Scientist: The target is a CRM domain-containing protein from Methanosarcinales, possibly just one domain of it.

Its sequence is: MNRTTYDLKRDGVHLSPILNVGKSGITDSLVEELLKQLKQNKLVKIKILKSAAVGSTERMALAEELSSRTGTQLVEVRGSNAVLYQKRGRK

The starting minibinder is: SELFELFSEDEQDALYDFSAYRVFEKNYDRIRALLDSGAITDEEAVKIMKKKRDKELKKWVKLLNQ

Here is the predicted structure of the unmutated complex.
């Protein structure tokens, strides 16, 4: 069953980041690794390092790009962290 | 707030997480029950918790700067 945004935000608070976006930004290898992780856990947290984005506008843009390229829902961007959710199974 | 911005990025992240954790621990079941009954929508539940989290955050920022 699909989870409400309320539930996703609650669960996201308890997550530790599984991957970082660093000075290289969002690479194809980062996206590939994130897609592998999403096969195991539909709700994941990513840390966006200062080397990738110096302010909140740039962090939001990177989070949105990551969400788009992985086909995930962007649940929250807060501080340096972004939480992504895979709504439905793919392949 | 200006006081919040004086914290490091890691400290800011921790304050956000702590504030969110506290308000969810206090309120999750009650808000879940309202969602289940149809008394509020998902969007309303999210807005309520965001306001509570922001209020909690402001409280802790003031307390830590006394």

Where is the site?

Colleague: It spans a helical stretch of the target, including Y6, D7, K9, R10, V13 and H14, and a region of strands and loops carrying K45, K47, E76, R78 and S80. Binder helices 2 and 3 surround the target's Y6, and helix 2 also runs over the strands. The structures and binding outcomes here are all computer predictions, with designs judged by a model's score for the interface and nothing measured.

Scientist: The first round mutates the binder with L35->M. What happens?

Colleague: L35, on helix 2, rests against target Y6. The mutation is predicted to be very harmful, so the starting design remains the current lead. No reliable pose emerges, but the branched leucine may fit that ring better than a longer, more flexible methionine.

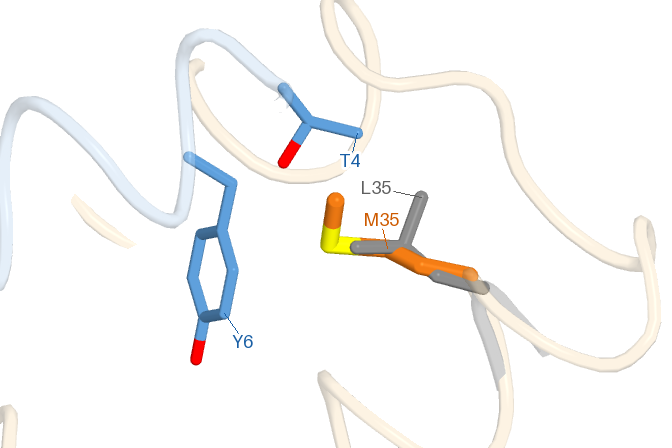
L35->M overlaid on the earlier pose near target T4 and Y6, with the old side chain gray, the new one orange and target residues blue. Only one of the repeated predictions is pictured each time, with dashes for its possible hydrogen bonds; only those that persist from model to model count as bonds in the text.

Scientist: What about I31->Y?

Colleague: I31, a turn away on the same helix, also touches target Y6. The variant is far inferior by the score and cannot be placed with confidence. A tyrosine is probably too bulky for the space beside the target's ring.

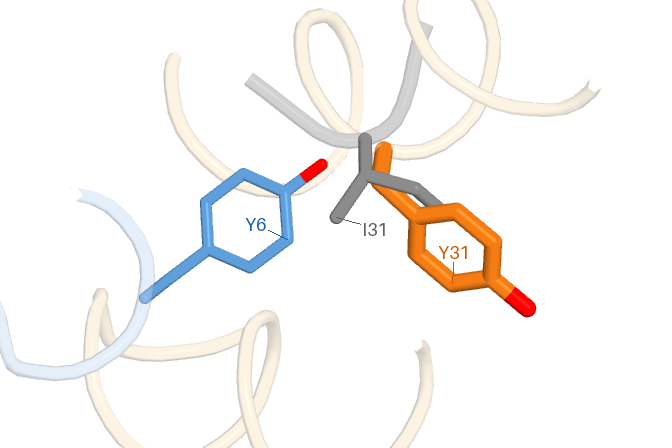
I31->Y overlaid on the earlier pose beside target Y6.

Scientist: And Y28->Q + M49->V?

Colleague: Y28, on helix 2, lies against target Y6 and R10 and hydrogen bonds to D7, with a backbone hydrogen bond to Y6 too. M49 meets Y6 from helix 3. The pair is expected to reduce affinity sharply, and the pose becomes uncertain. Both replacements are smaller and may leave Y6 poorly covered, though their effects can't be separated.

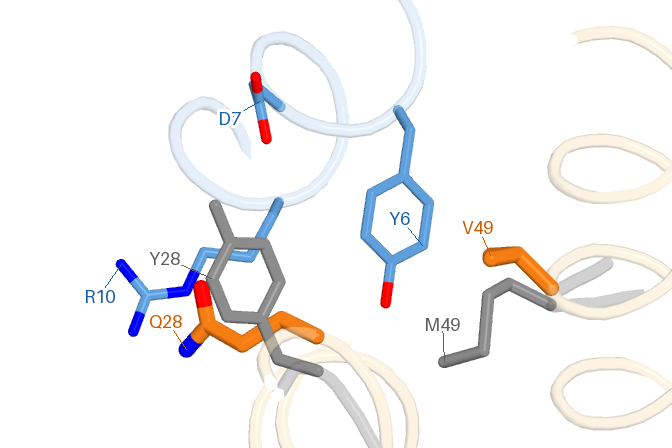
Y28->Q + M49->V overlaid on the earlier pose with target Y6, D7 and R10.

Scientist: How does L35->K fare?

Colleague: This swaps the leucine against target Y6 for a positively charged residue. It is predicted to be strongly harmful, with no dependable pose. Charge may be unwelcome there, but neutral methionine also fares badly, so losing leucine's shape is a likelier common cause.

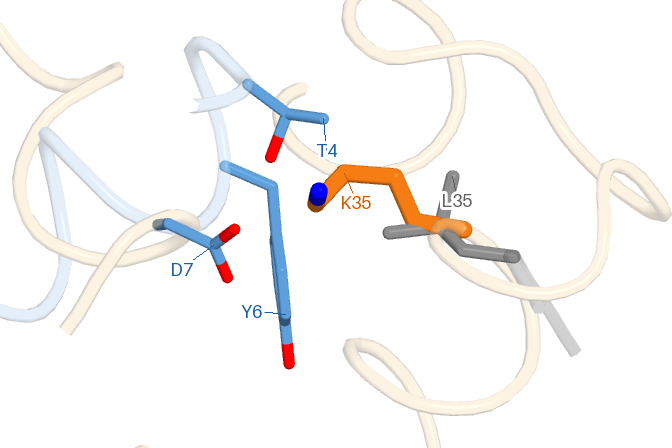
L35->K overlaid on the earlier pose with target T4, Y6 and D7.

Scientist: What does D17->I + R53->D do?

Colleague: D17, on helix 2, only grazes target V13. R53, on helix 3, forms a salt bridge with target E76 while sitting near the positive R78. The result is much inferior by the score, and its contacts are unclear. Aspartate at 53 could repel E76, though the isoleucine may share the blame.

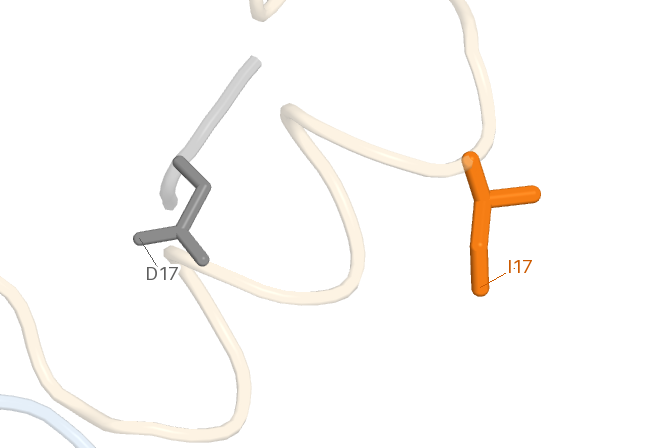
D17->I overlaid on the earlier pose, with no target residue close enough to draw.

Scientist: And D17->W + R32->Y?

Colleague: D17 has just that light touch on target V13, while R32, on helix 2, pairs with target D7. Affinity is expected to drop steeply, and no trustworthy pose results. Tyrosine cannot replace the salt bridge and tryptophan adds considerable bulk, so either could be responsible.

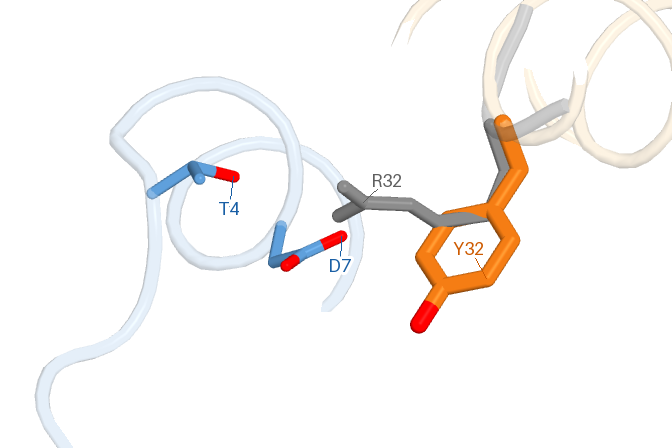
R32->Y overlaid on the earlier pose near target T4 and D7.

Scientist: What comes of F4->L + K50->E?

Colleague: Neither the binder's F4, on helix 1, nor its K50, on helix 3, has a lasting contact with the target. This pair is expected to enhance affinity greatly, and it becomes the current lead.

E50 forms a salt bridge with target K9, despite lying near the negative E76. Binder D17 gains a bridge to target K45, M49 reaches target K9, and E9 settles against target S80. Binder E9 loses its bridge to the target's K50, and Y28 its backbone hydrogen bond to target Y6. Reversing a positive charge near K9 plausibly drives the gain, but F4->L comes with it, so neither can take sole credit.

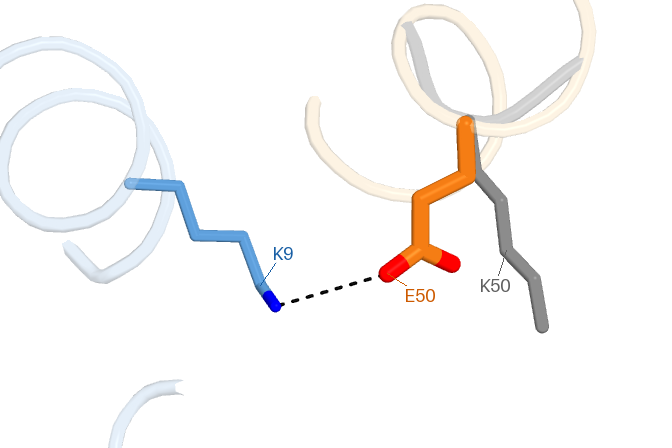
K50->E beside target K9.

Scientist: From that lead, what about D17->Q + A45->W?

Colleague: D17 now pairs with target K45, and A45, on helix 3, sits against target Y6. The combination is predicted to be very harmful and gives no reliable pose. Glutamine gives up the charge, and tryptophan probably overfills the space that alanine leaves for Y6.

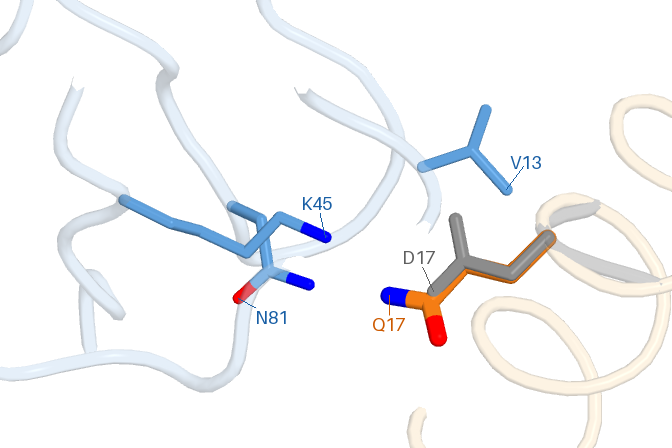
D17->Q overlaid on the earlier pose with target V13, K45 and N81.

Scientist: How about Y28->L + V46->Y?

Colleague: Y28 touches target Y6 and R10 and hydrogen bonds to D7. V46, on helix 3, nestles among target T5, Y6 and K9. By the score this round is far inferior, with the binder's placement in doubt. Leucine lacks the hydroxyl for D7, and a tyrosine at 46 may crowd the target's helix.

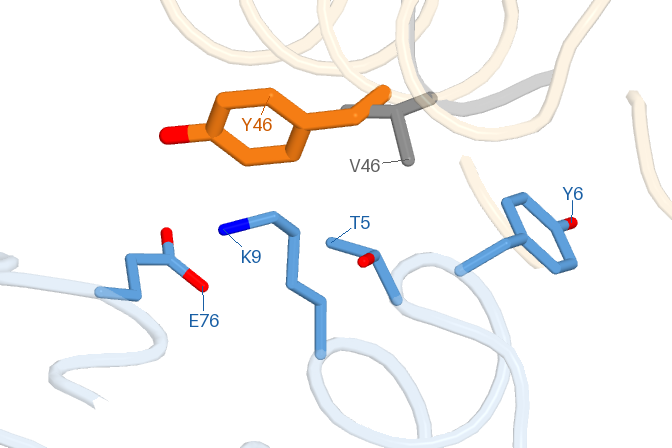
V46->Y with target T5, Y6, K9 and E76.

Scientist: And F24->Y + R32->K?

Colleague: F24, on helix 2, contacts target Y6, K9, R10 and V13, and R32 bridges to D7. The pair is predicted to be harmless, about level with the current lead, and is not carried forward.

Y24 keeps those contacts except K9, and K32 still pairs with D7. Binder A20 and L35 gain packing on target V13 and T4 respectively, and Y28 regains its backbone hydrogen bond, while D17 loses its bridge and M49 its contact with K9. Keeping an aromatic ring and a positive charge seems to preserve what matters.

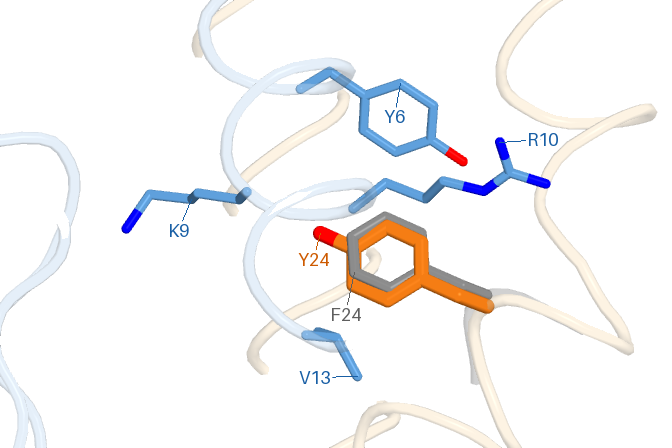
F24->Y among target Y6, K9, R10 and V13.

Scientist: What happens with F24->L + A45->W?

Colleague: F24 covers that same patch of the target's helix, and A45 adjoins its Y6. These mutations are expected to reduce affinity severely, leaving no credible pose. Both variants containing W45 do badly, which suggests crowding, but it never appears alone, and losing the ring at 24 could also cost packing.

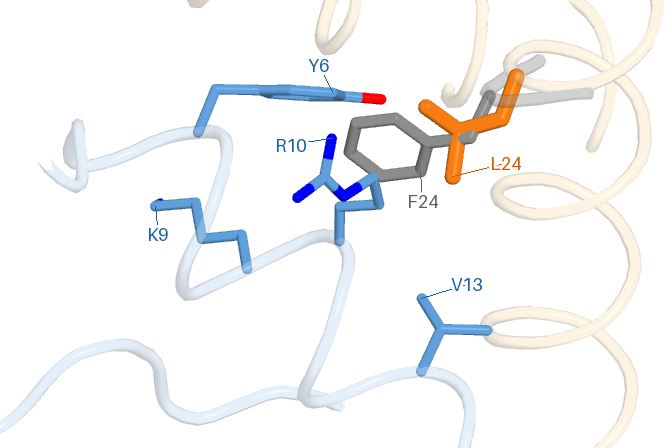
F24->L among target Y6, K9, R10 and V13.

Scientist: What about D42->F?

Colleague: D42, on helix 3, touches target T4 and T5, and hydrogen bonds to the T5 side chain and the backbone of T5 and Y6. The mutation is predicted to be highly harmful, and the binder has no assured position. Aspartate likely caps the start of the target's helix by accepting hydrogen bonds from exposed backbone amides, which a phenyl ring cannot replicate.

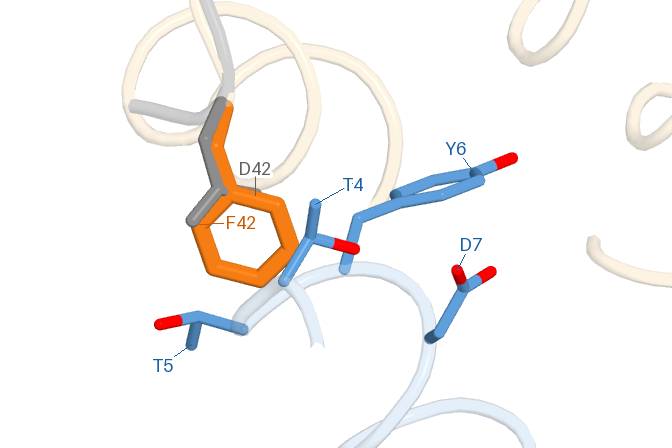
D42->F overlaid on the earlier pose with target T4, T5, Y6 and D7.

Scientist: And D17->L + Y21->W?

Colleague: D17 bridges to target K45, and Y21, on helix 2, leans on target H14. The variant is about equal by the score, so the current lead stays.

L17 only brushes target V13 and K45, and W21 skims V13 and H14. Binder Y16 gains a hydrogen bond to target E76, but the bridges from D10 to target K47 and from R53 to E76 disappear, as does E9's packing on S80. The contacts don't explain the even result, though it suggests these bridges are dispensable here.

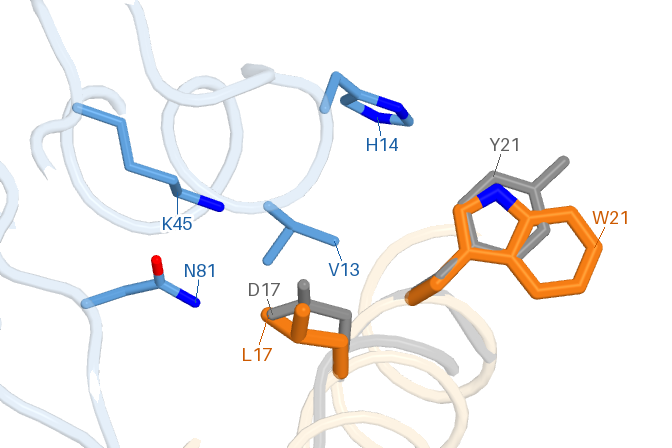
D17->L + Y21->W with target V13, H14, K45 and N81.

Scientist: How does M49->L fare?

Colleague: M49 lies against target Y6 and K9. This mutation is predicted to be helpful, and the variant becomes the current lead.

L49 keeps both contacts. On helix 2, Y16 gains a backbone hydrogen bond to target R78, and S19 also hydrogen bonds to it. Meanwhile E50 loses its bridge to target K9, and the positive R53 comes close to that lysine. Leucine may fill the space with less flexibility and let the binder seat better. The E50 bridge itself appears not to be essential.

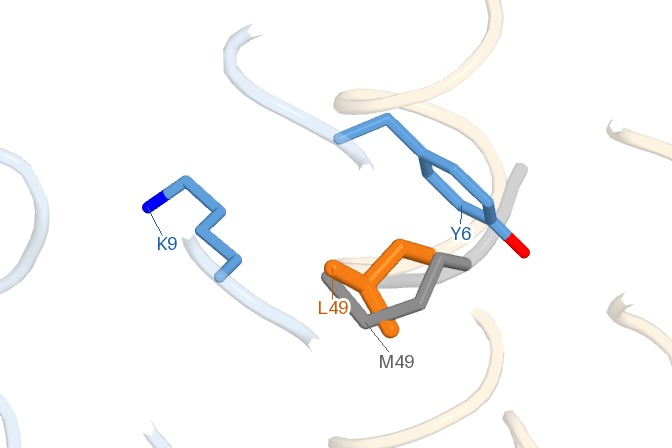
M49->L beside target Y6 and K9.

Scientist: On that lead, what does Y28->L + A45->I do?

Colleague: Both residues flank target Y6, with Y28 also engaging R10 and D7. The pair is expected to reduce affinity greatly, and no firm pose is found. Removing the ring at 28 or enlarging 45 could each spoil the pocket. Every variant at either position fares poorly, though always alongside another mutation.

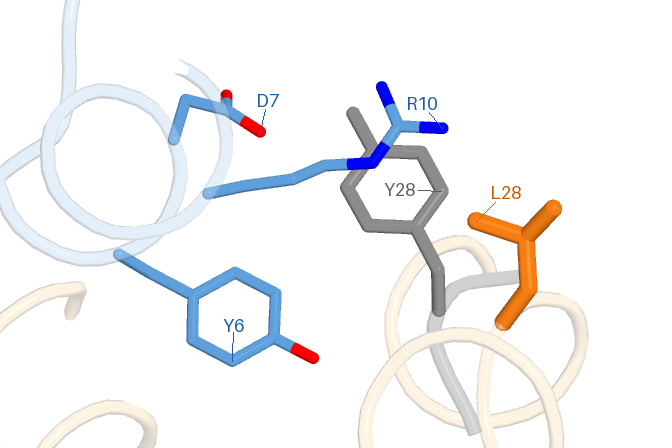
Y28->L overlaid on the earlier pose with target Y6, D7 and R10.

Scientist: And Y16->R?

Colleague: Y16 lies against target R78 and G79, with that backbone hydrogen bond to R78. Arginine is far inferior by the score. It makes no persistent target contact, the pose shifts, and binder E9 comes off target S80. A positive side chain is probably repelled by R78, where an aromatic ring can pack comfortably.

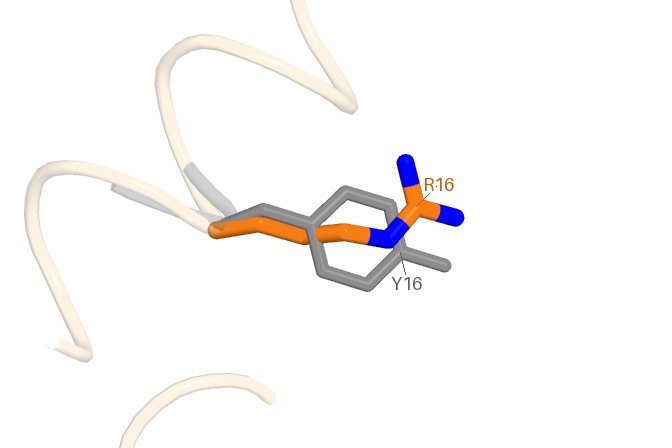
Y16->R with the old binder overlaid on the new pose and no target residue close enough to draw.

Scientist: What about S19->Q + L49->W?

Colleague: S19 hydrogen bonds to target R78, and L49 touches target Y6 and K9. Together the mutations are predicted to be very harmful, so the current lead stands.

Q19 keeps the hydrogen bond, while W49 retains Y6 but loses K9. Binder E25 and E50 gain bridges to target R10 and K9 respectively, with E50 again near target E76, and R53 is no longer close to K9. Tryptophan may be too large for a snug fit, a cost the new bridges seemingly cannot offset, although Q19 may contribute.

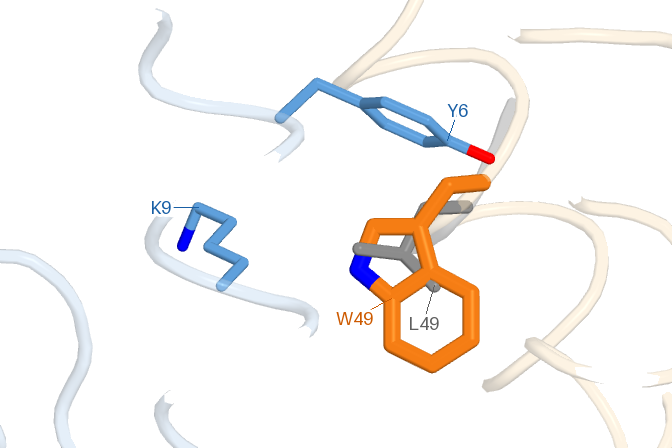
L49->W beside target Y6 and K9.

Scientist: Which design is best overall?

Colleague: The one carrying F4->L + M49->L + K50->E. It is far superior to the start by the score, and its interface is predicted with confidence.

Its sequence is: SELLELFSEDEQDALYDFSAYRVFEKNYDRIRALLDSGAITDEEAVKILEKKRDKELKKWVKLLNQ

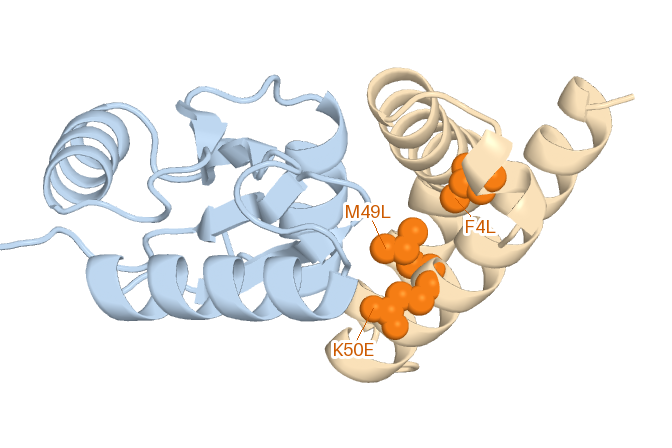
The whole final complex, with the target pale blue, the binder pale orange and the side chains of F4->L + M49->L + K50->E as orange spheres.

Scientist: So what does this target want from a binder?

Colleague: The predictions favor a closely fitted pocket around target Y6, built from aromatic rings at binder positions 24 and 28, branched aliphatic residues at 31, 35, 46 and 49, and a small alanine at 45. At its rim, they favor aspartate at 42 to cap the target's helix, a positive residue at 32 for target D7, and probably glutamate over lysine at 50. Further along, tyrosine at 16 suits target R78, while binder positions 17 and 21 appear more forgiving.

They argue against adding bulk around target Y6, replacing the binder's L35 with a long flexible side chain, removing the hydrogen bonds at 42, or putting a positive charge at 16. Extra salt bridges seem to be no substitute for a good fit.